# Side-chain swaps in an antibody Fv against a DUF2642 protein

The target was a DUF2642 domain-containing protein from Alicyclobacillaceae.

Target sequence: MTFQSMLSSFIGRIVEVFVPGSLFEGTLTSVRTSAIQVTEPPIVYSQPVVVTIPTDNIEYVRVLL

Starting Fv, with heavy chain (HC) and light chain (LC) each numbered sequentially: VH: QVQLQQSGAELVKPGASVKISCKASGVTSTRYLINWVKQRPGKGLEWIGQILMENGIANYNGKFKGKATLTADKSSSTAYMQLSSLSSEDSAVYFCARIDTDTEYIEMDYWGQGTSVTVSS VL: DIQMTQTTSSLSASLGDRVTISCRASQDIVRLLNWYQQKPDGTVKLLIYYADRLESGVPSRFSGSGSGTDYSLTISNLEQEDIATYFCQQYLQLPRTFGGGTKLEIK

Computed backbone of the complex, before any changes:
């Protein structure tokens, strides 16, 4: 079972994605072979909301709620 | 060309259970979600849950936890939904719909024909 | 949960007319919105994804627009086959949620 397969089952869930030196939190909206997309909901004044994270950069993912 | 074929209509008594099938044809992989949607007469659409065919992991609408159980048989490209402890509120048409997980956009691109479940006294 | 509201439940128009069906989300859904058509026989089809992208095989008289919380589906030059109920659906978060639907009838 691949990392991509496991993550694909959680599309639509809120996730925290840990990469070296950083953390992305948002809705997991896409899982592709070499990258995932996390869509951050707008918080007052914040832009933009879609983040593409290369799979090779991911240390681990925590699925919330 | 992808098609989703659902099992036939069910007439059931209160308290019983029913298991609805959704067979996919024309698919080239198991990397898709099968979503289940409830439609009561004259009402809108309610999302019940989704299951990834590849690994059988499901996510549920909290409203349907304990009511619906989703399973998948990837070797036959068939997803199942079991509804338990049926009551009149469960009388509805139930759709399955596919989300291809290999695309950039998340949409239910193919829908089954619907399965009518009628719970009679 | 994100609530989706279609305030117009039914709509009557003439062949050749232009109609607009509205959909409002309870929070910004960042254009993560699909439109579906349900024909009178119950069959459901995807029309529009990502707010304004036309699904393959859907006539160009269908178009979508909007951003933030406000979205719309426009049908120009209405044809008889457009008799259907139209649903919006957000896909930003689970549970996936639908608008209540707008039934279109043609005189």
């Amino acid at each position: 079972m691949t990392f991509q397969s496991m993550l694909s089952s959680f599309i639509g869930r809120i996730v925290e994605v840990f990469v070296p030196g950083s953390l992305f939190e948002g809705t997991l909206t896409s899982v592709r072979t070499s990258a995932i997309q996390v869509t951050e909901p707008p918080i007052v004044y914040s832009q933009p909301v879609v983040v593409t994270i290369p799979t090779d950069n991911i240390e681990y993912v925590r699925v919330l709620l | 060309q992808v098609q989703l074929q659902q099992s036939g209509a069910e007439l059931v008594k209160p308290g019983a259970s029913v298991k609805i099938s959704c067979k996919a044809s024309g698919v080239t992989s198991t990397r898709y979600l099968i979503n289940w949607v409830k439609q009561r007469p004259g009402k809108g659409l309610e999302w019940i849950g989704q299951i990834l065919m590849e690994n059988g992991i499901a996510n549920y609408n909290g409203k349907f936890k304990g009511k619906a159980t989703l399973t998948a048989d990837k070797s036959s490209s068939t997803a199942y939904m079991q509804l338990s402890s049926l009551s009149s509120e469960d009388s509805a048409v139930y759709f399955c719909a596919r989300i291809d997980t290999d695309t950039e956009y998340i949409e239910m691109d193919y829908w089954g024909q619907g399965t009518s479940v009628t719970v009679s006294s | 949960d994100i609530q989706m509201t279609q305030t117009t439940s039914s709509l009557s128009a003439s062949l050749g007319d232009r109609v607009t069906i509205s959909c409002r989300a309870s929070q910004d859904i960042v254009r993560l919105l699909n439109w579906y058509q349900q024909k009178p026989d119950g069959t459901v089809k995807l029309l529009i994804y990502y707010a304004d992208r036309l699904e393959s095989g859907v006539p160009s008289r269908f178009s979508g627009s909007g951003s933030g919380t406000d979205y719309s589906l426009t049908i120009s030059n209405l044809e008889q086959e457009d008799i259907a109920t139209y649903f919006c659906q957000q896909y930003l978060q689970l549970p996936r949620t639908f608008g209540g639907g707008t039934k279109l009838e043609i005189k």

All structures and outcomes here were computed rather than measured, so real binding may differ.

## 1. HC position 55

The first mutant had threonine in place of HC Asn55, in CDR-H2. The starting design could not be placed reliably on the target, so the asparagine's contacts were unknown.

With this swap, the prediction was tighter binding, and the mutant became the working design. HC Thr55 lay against target Met1 and Ser5 and hydrogen-bonded to Ser9. Its methyl and hydroxyl groups probably suited this small, partly polar patch at the target's N-terminal helix.

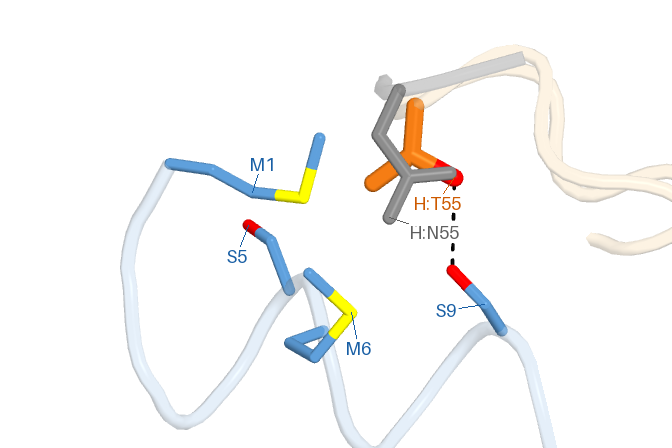
Threonine (orange) in place of HC Asn55 (gray), with target Met1, Ser5, Met6 and Ser9 (blue). In every panel, a dashed line is a polar contact in that particular model; the discussion ignores those that don't recur across predictions.

## 2. HC position 31 and LC position 94

Next came leucine in place of HC Arg31 (CDR-H1) and isoleucine in place of LC Leu94 (CDR-L3). The arginine had only grazed target Gln4, while the leucine had rested on target Gly12 and Arg13.

The computed verdict was an improved binder, and both swaps were kept. HC Leu31 settled against target Ser5, and LC Ile94 retained its predecessor's partners while adding a backbone-to-backbone hydrogen bond with Gly12. Elsewhere, HC Asn59 and Asp102 gained hydrogen bonds, though some LC contacts faded. Leucine may have fitted the helix better than a long, charged arginine, but neither swap was tested alone here.

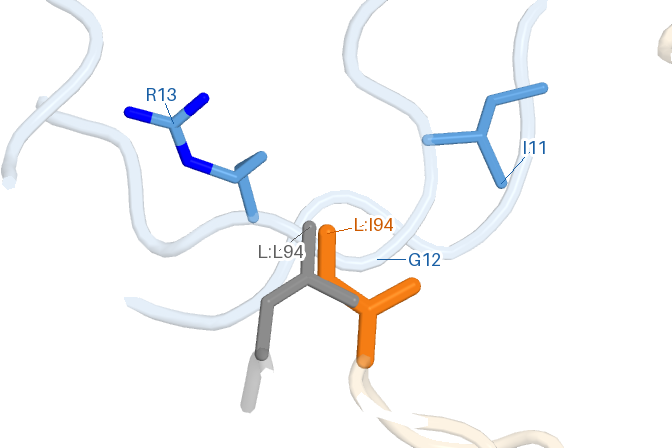
Isoleucine in place of LC Leu94, with target Ile11, Gly12 and Arg13.

## 3. HC positions 103, 104 and 107

This mutant altered CDR-H3, with leucine in place of HC Thr103, tryptophan in place of Glu104 and arginine in place of Glu107. The first two old residues had brushed target Ser30 and Arg32; the third had no lasting contact.

The prediction flagged a possible affinity gain, and all three swaps entered the working design. HC Trp104 spread across target Ser30, Arg32, Ala35 and Gln37, the HC Leu103 backbone hydrogen-bonded to Ser30, and HC Arg107 made no stable contact. A broad indole covering the target's strands was a plausible, though unisolated, explanation.

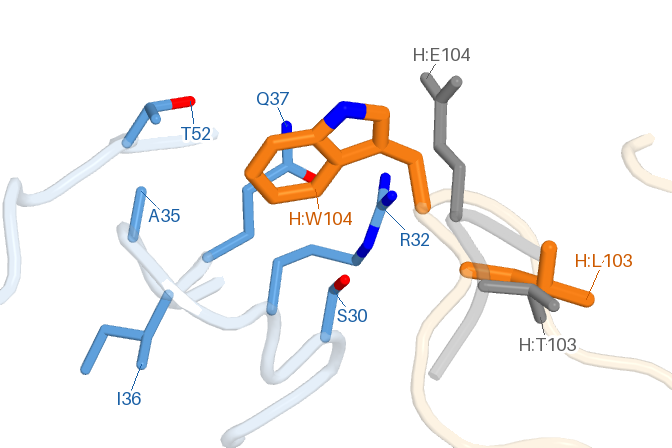
Tryptophan in place of HC Glu104 and leucine in place of HC Thr103, with target Ser30, Arg32, Ala35 and Gln37.

## 4. HC position 57 and LC position 92

Threonine went in place of HC Ile57 (CDR-H2), and isoleucine in place of LC Leu92 (CDR-L3). HC Ile57 had nestled against target Met6, Ser9 and Phe10, and LC Leu92 against target Thr27 and Thr39.

Introducing the pair gave much looser predicted binding, so neither was kept. HC Thr57 reached only Ser9, LC Ile92 only Thr39, and HC Thr55 lost its hydrogen bond to target Ser9. Both swaps gave up nonpolar contact, so either could have been responsible.

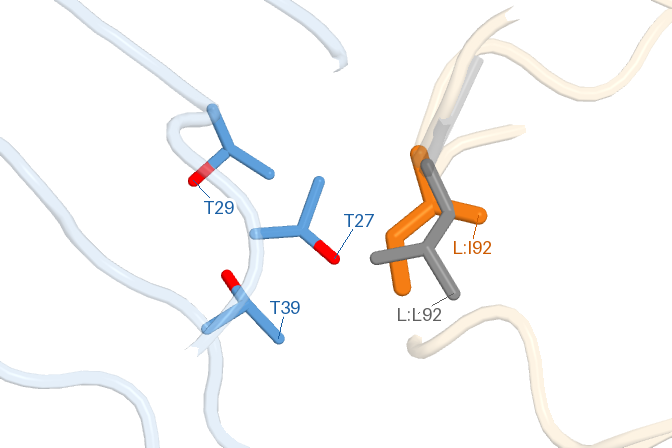
Isoleucine in place of LC Leu92, with target Thr27, Thr29 and Thr39.

## 5. HC positions 31 and 104

This mutant carried aspartate in place of HC Leu31 and glutamate in place of HC Trp104. The leucine had touched target Gln4 and Ser5, and the tryptophan had covered the patch from target Ser30 to Gln37.

It was judged an impaired binder in the model and set aside. HC Asp31 hydrogen-bonded to target Ser5 and HC Glu104 to target Gln37, but HC Glu54 lost its bond to Ser5, and HC Asp102 lost contacts with target Arg32. Exposed hydrogen bonds compete with water, and these apparently could not repay the lost packing.

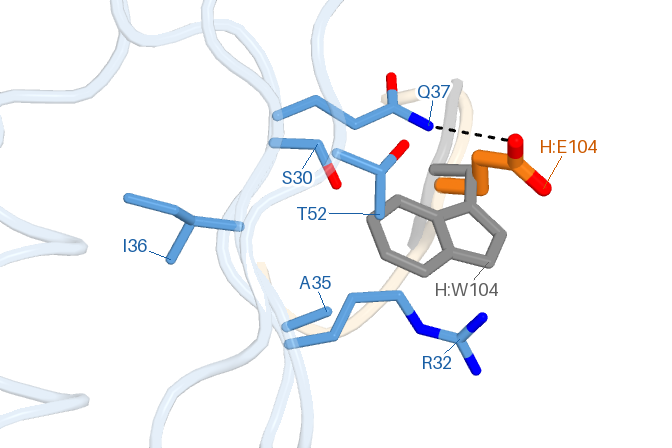
Glutamate in place of HC Trp104, with target Ser30, Arg32, Ala35 and Gln37.

## 6. LC position 94

Leucine returned in place of LC Ile94, which had lain against target Gly12 and Arg13 and shared a backbone hydrogen bond with Gly12.

The computed flag was for little or no affinity change, and isoleucine stayed. Leucine made the same contacts, backbone bond included. Branching seemed unimportant here, which indirectly pointed to HC Leu31 as the more useful swap in mutant 2.

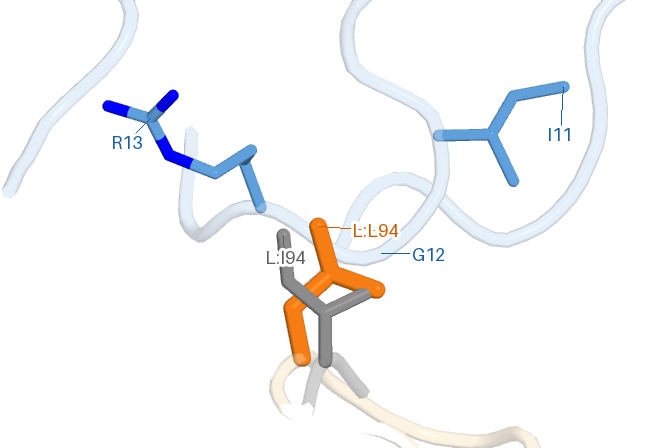
Leucine in place of LC Ile94, with target Ile11, Gly12 and Arg13.

## 7. HC position 33 and LC position 32

Arginine was put in place of HC Leu33 (CDR-H1), and isoleucine in place of LC Leu32 (CDR-L1). The HC leucine had skimmed target Ser8, and the LC leucine had leaned on target Thr29.

With these swaps came a prediction of far looser binding, and both were dropped. The model no longer found a dependable arrangement for the complex, leaving no contacts to explain the loss. Fitting a bulky, charged arginine beside the helix may have been costly, but the isoleucine could not be cleared.

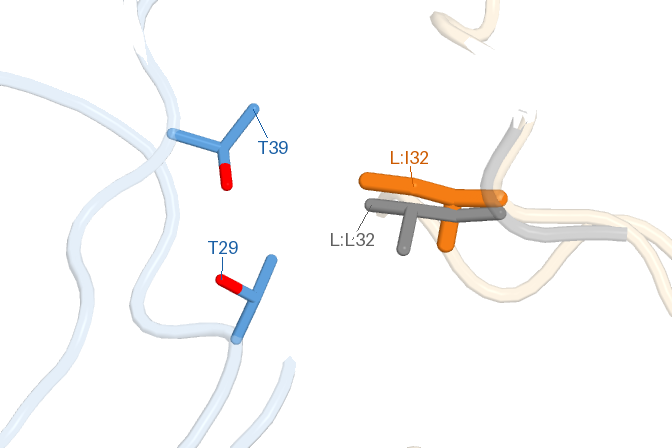
Isoleucine in place of LC Leu32, overlaid on the working design's pose, with target Thr29 and Thr39.

## 8. LC position 92

This mutant had only arginine in place of LC Leu92, the residue lying across target Thr27 and Thr39.

The modelled verdict was a severely impaired binder, so leucine remained. The arginine hydrogen-bonded to the backbone of target Glu40 but left both threonines. Like isoleucine in mutant 4, it lost Thr27, suggesting that leucine's shape mattered for spanning the two.

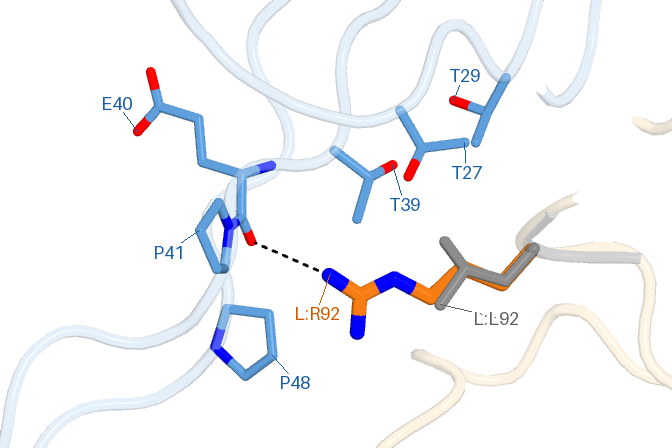
Arginine in place of LC Leu92, with target Thr27, Thr39, Glu40 and their neighbors.

## 9. HC position 103

Valine was tried in place of HC Leu103, whose backbone had hydrogen-bonded to target Ser30.

The prediction marked this swap as probably neutral for affinity, and the working design stood. Valine preserved the bond, as might be expected of a contact made through the main chain.

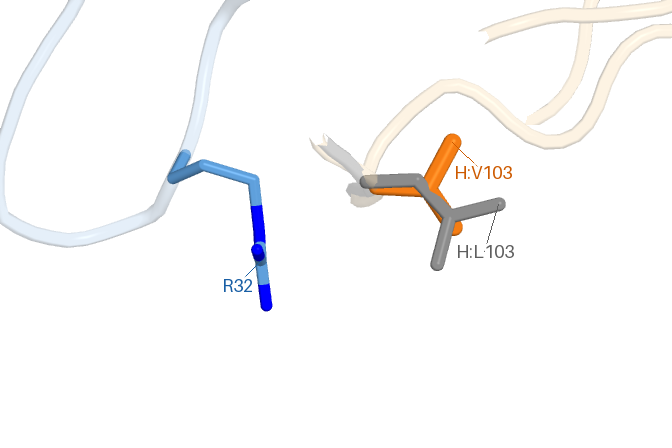
Valine in place of HC Leu103, with target Arg32.

## 10. HC position 103

The original threonine was restored in place of HC Leu103, again testing the residue whose backbone met target Ser30.

On this swap, predicted binding held steady, and leucine was retained. The backbone bond survived, although HC Leu31 slipped off target Gln4. With three side chains performing alike, the leucine probably contributed little to the gain in mutant 3.

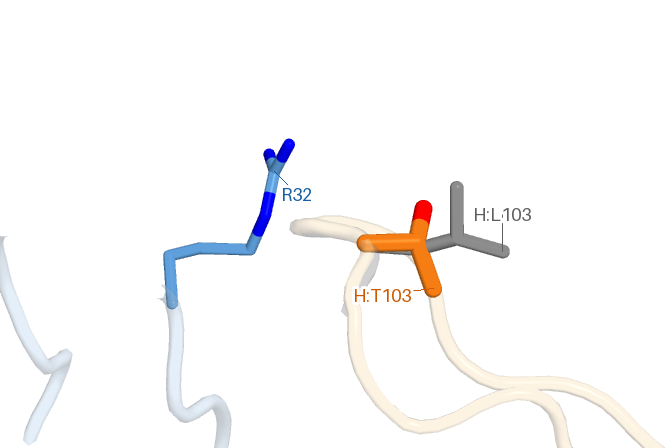
Threonine in place of HC Leu103, with target Arg32.

## 11. HC positions 54 and 104

Tyrosine went in place of both HC Glu54 (CDR-H2) and HC Trp104. The glutamate had touched and hydrogen-bonded to target Ser5, while the tryptophan had covered target Ser30, Arg32, Ala35 and Gln37.

The computed verdict was a greatly impaired binder, and the mutant was discarded. HC Tyr54 touched target Met1 and Ser5 without the hydrogen bond. HC Tyr104 touched and bonded to Gln37 alone, and HC Asp102 again lost contacts with target Arg32. As in mutant 5, removing the indole may have loosened the neighboring loop, though both mutants carried a second swap.

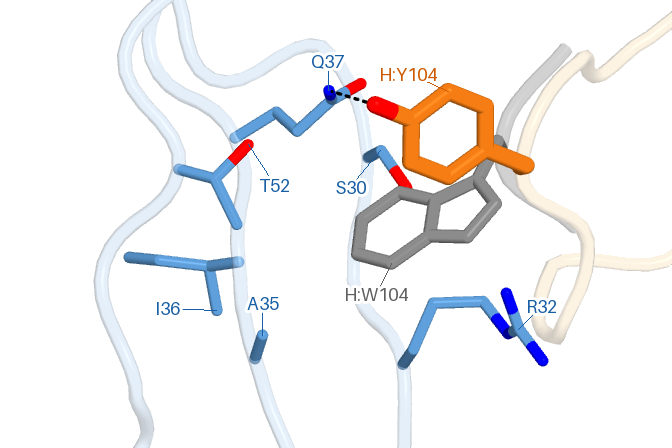
Tyrosine in place of HC Trp104, with target Ser30, Arg32, Ala35 and Gln37.

## 12. LC position 32

This mutant had tyrosine in place of LC Leu32, whose only partner had been target Thr29.

The model signalled a possible affinity gain, and this became the working design. LC Tyr32 kept Thr29 and extended to target Thr39, both touching it and hydrogen-bonding to it. A flat ring tipped with a hydroxyl probably matched these threonines, which offer both methyl and hydroxyl groups.

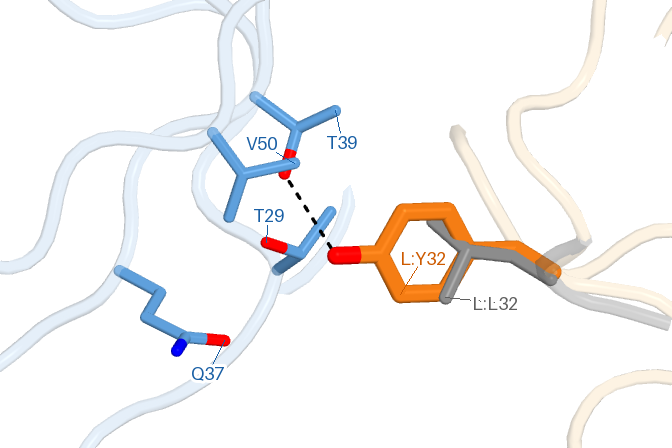
Tyrosine in place of LC Leu32, with target Thr29, Gln37, Thr39 and Val50.

## 13. LC position 32

Alanine was then put in place of LC Tyr32, which had bridged target Thr29 and Thr39.

With alanine introduced, binding was predicted to loosen, so tyrosine stayed. LC Ala32 made no persistent contact, and a new hydrogen bond from LC Arg96 to the backbone of target Ile11 did not compensate. A lone methyl group was presumably too short to reach the threonines.

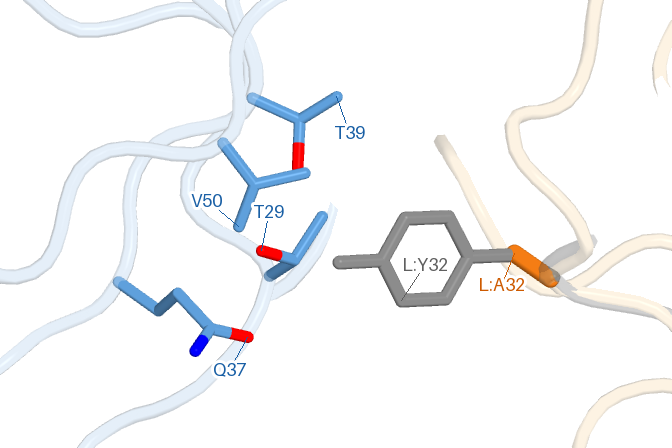
Alanine in place of LC Tyr32, with target Thr29, Gln37, Thr39 and Val50.

## 14. HC positions 57 and 102

This mutant combined leucine in place of HC Ile57 with phenylalanine in place of HC Asp102 (CDR-H3). The isoleucine had met target Met6, Ser9 and Phe10. The aspartate had hydrogen-bonded to target Gln4 and held target Arg32 through a salt bridge, a backbone hydrogen bond and close packing.

It emerged from the calculation as a heavily impaired binder and was not kept. Its placement on the target was too uncertain to assign contacts. Phenylalanine cannot form a salt bridge, making that swap a likely cause, although the reshaped side chain at HC 57 could also have contributed.

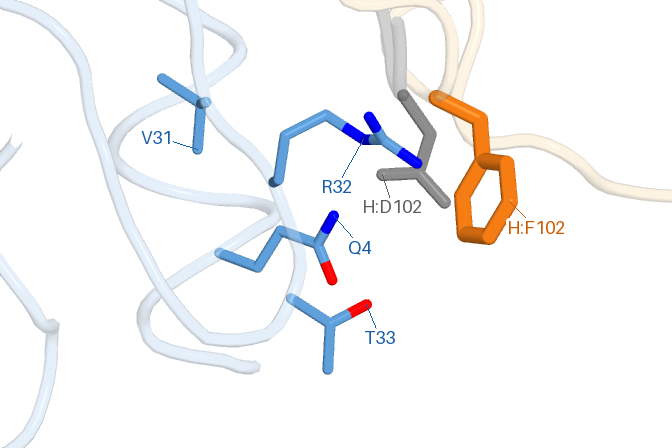
Phenylalanine in place of HC Asp102, overlaid on the working design's pose, with target Gln4, Val31, Arg32 and Thr33.

## 15. HC positions 57 and 107 and LC position 32

Valine went in place of HC Ile57, phenylalanine in place of HC Arg107, and asparagine in place of LC Tyr32. The isoleucine had touched target Met6, Ser9 and Phe10, the arginine nothing consistently, and the tyrosine target Thr29 and Thr39.

The prediction flagged a possible large affinity loss, and none was adopted. HC Val57 fell short of Met6, LC Asn32 only brushed the threonines, and HC Phe107 found no regular partner. HC Trp104 also lost target Ala35. Shortening side chains at two separate patches plausibly explained the drop, but their shares were unresolved.

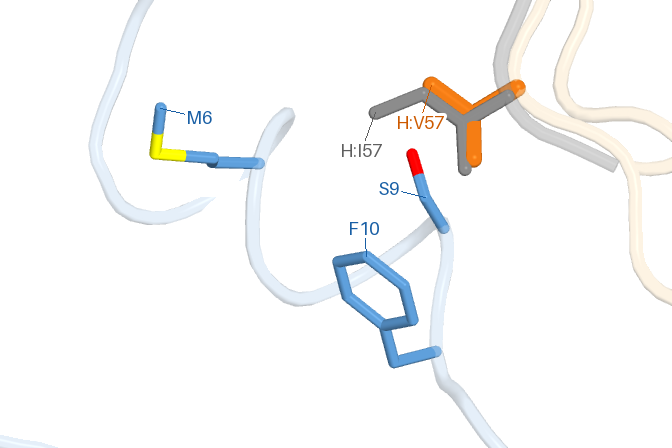
Valine in place of HC Ile57, with target Met6, Ser9 and Phe10.

## The resulting design and the target's preferences

The best design was mutant 12, carrying HC Leu31, Thr55, Leu103, Trp104 and Arg107, with LC Tyr32 and Ile94. It was predicted to bind far better than the start, with moderate confidence in the modelled interface.

Final sequences: VH: QVQLQQSGAELVKPGASVKISCKASGVTSTLYLINWVKQRPGKGLEWIGQILMETGIANYNGKFKGKATLTADKSSSTAYMQLSSLSSEDSAVYFCARIDTDLWYIRMDYWGQGTSVTVSS VL: DIQMTQTTSSLSASLGDRVTISCRASQDIVRYLNWYQQKPDGTVKLLIYYADRLESGVPSRFSGSGSGTDYSLTISNLEQEDIATYFCQQYLQIPRTFGGGTKLEIK

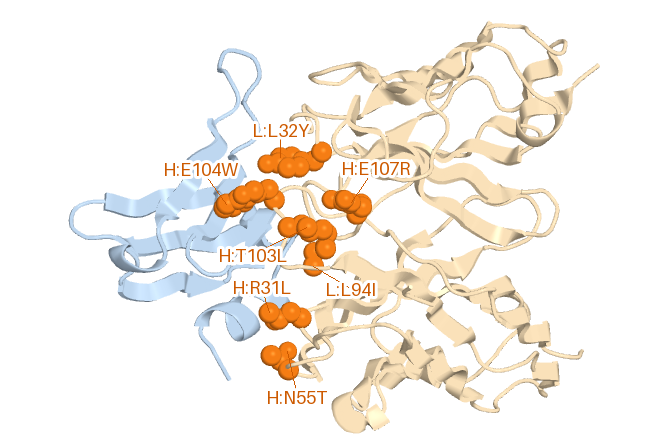
The whole final complex, with the target pale blue, the binder pale orange and side chains that differ from the start as orange spheres.

Along the target's helix, the predictions favored leucine at HC 31, a small hydrogen-bonding threonine at HC 55, and an isoleucine at HC 57 that reached target Met6 and Phe10. Around target Arg32, they favored an acidic HC Asp102 beside the broad ring of HC Trp104. The target's strand threonines were best served by LC Leu92 and the hydroxyl-bearing ring of LC Tyr32. Single swaps supported HC 55, LC 32 and LC 92 directly; the other preferences were inferred from combined swaps.

HC 103 and LC 94, which hydrogen-bonded through their backbones, tolerated the modest changes tried. The predictions argued against shortening side chains that bridged several target residues, removing the charge facing Arg32, and trading broad packing for an isolated polar contact.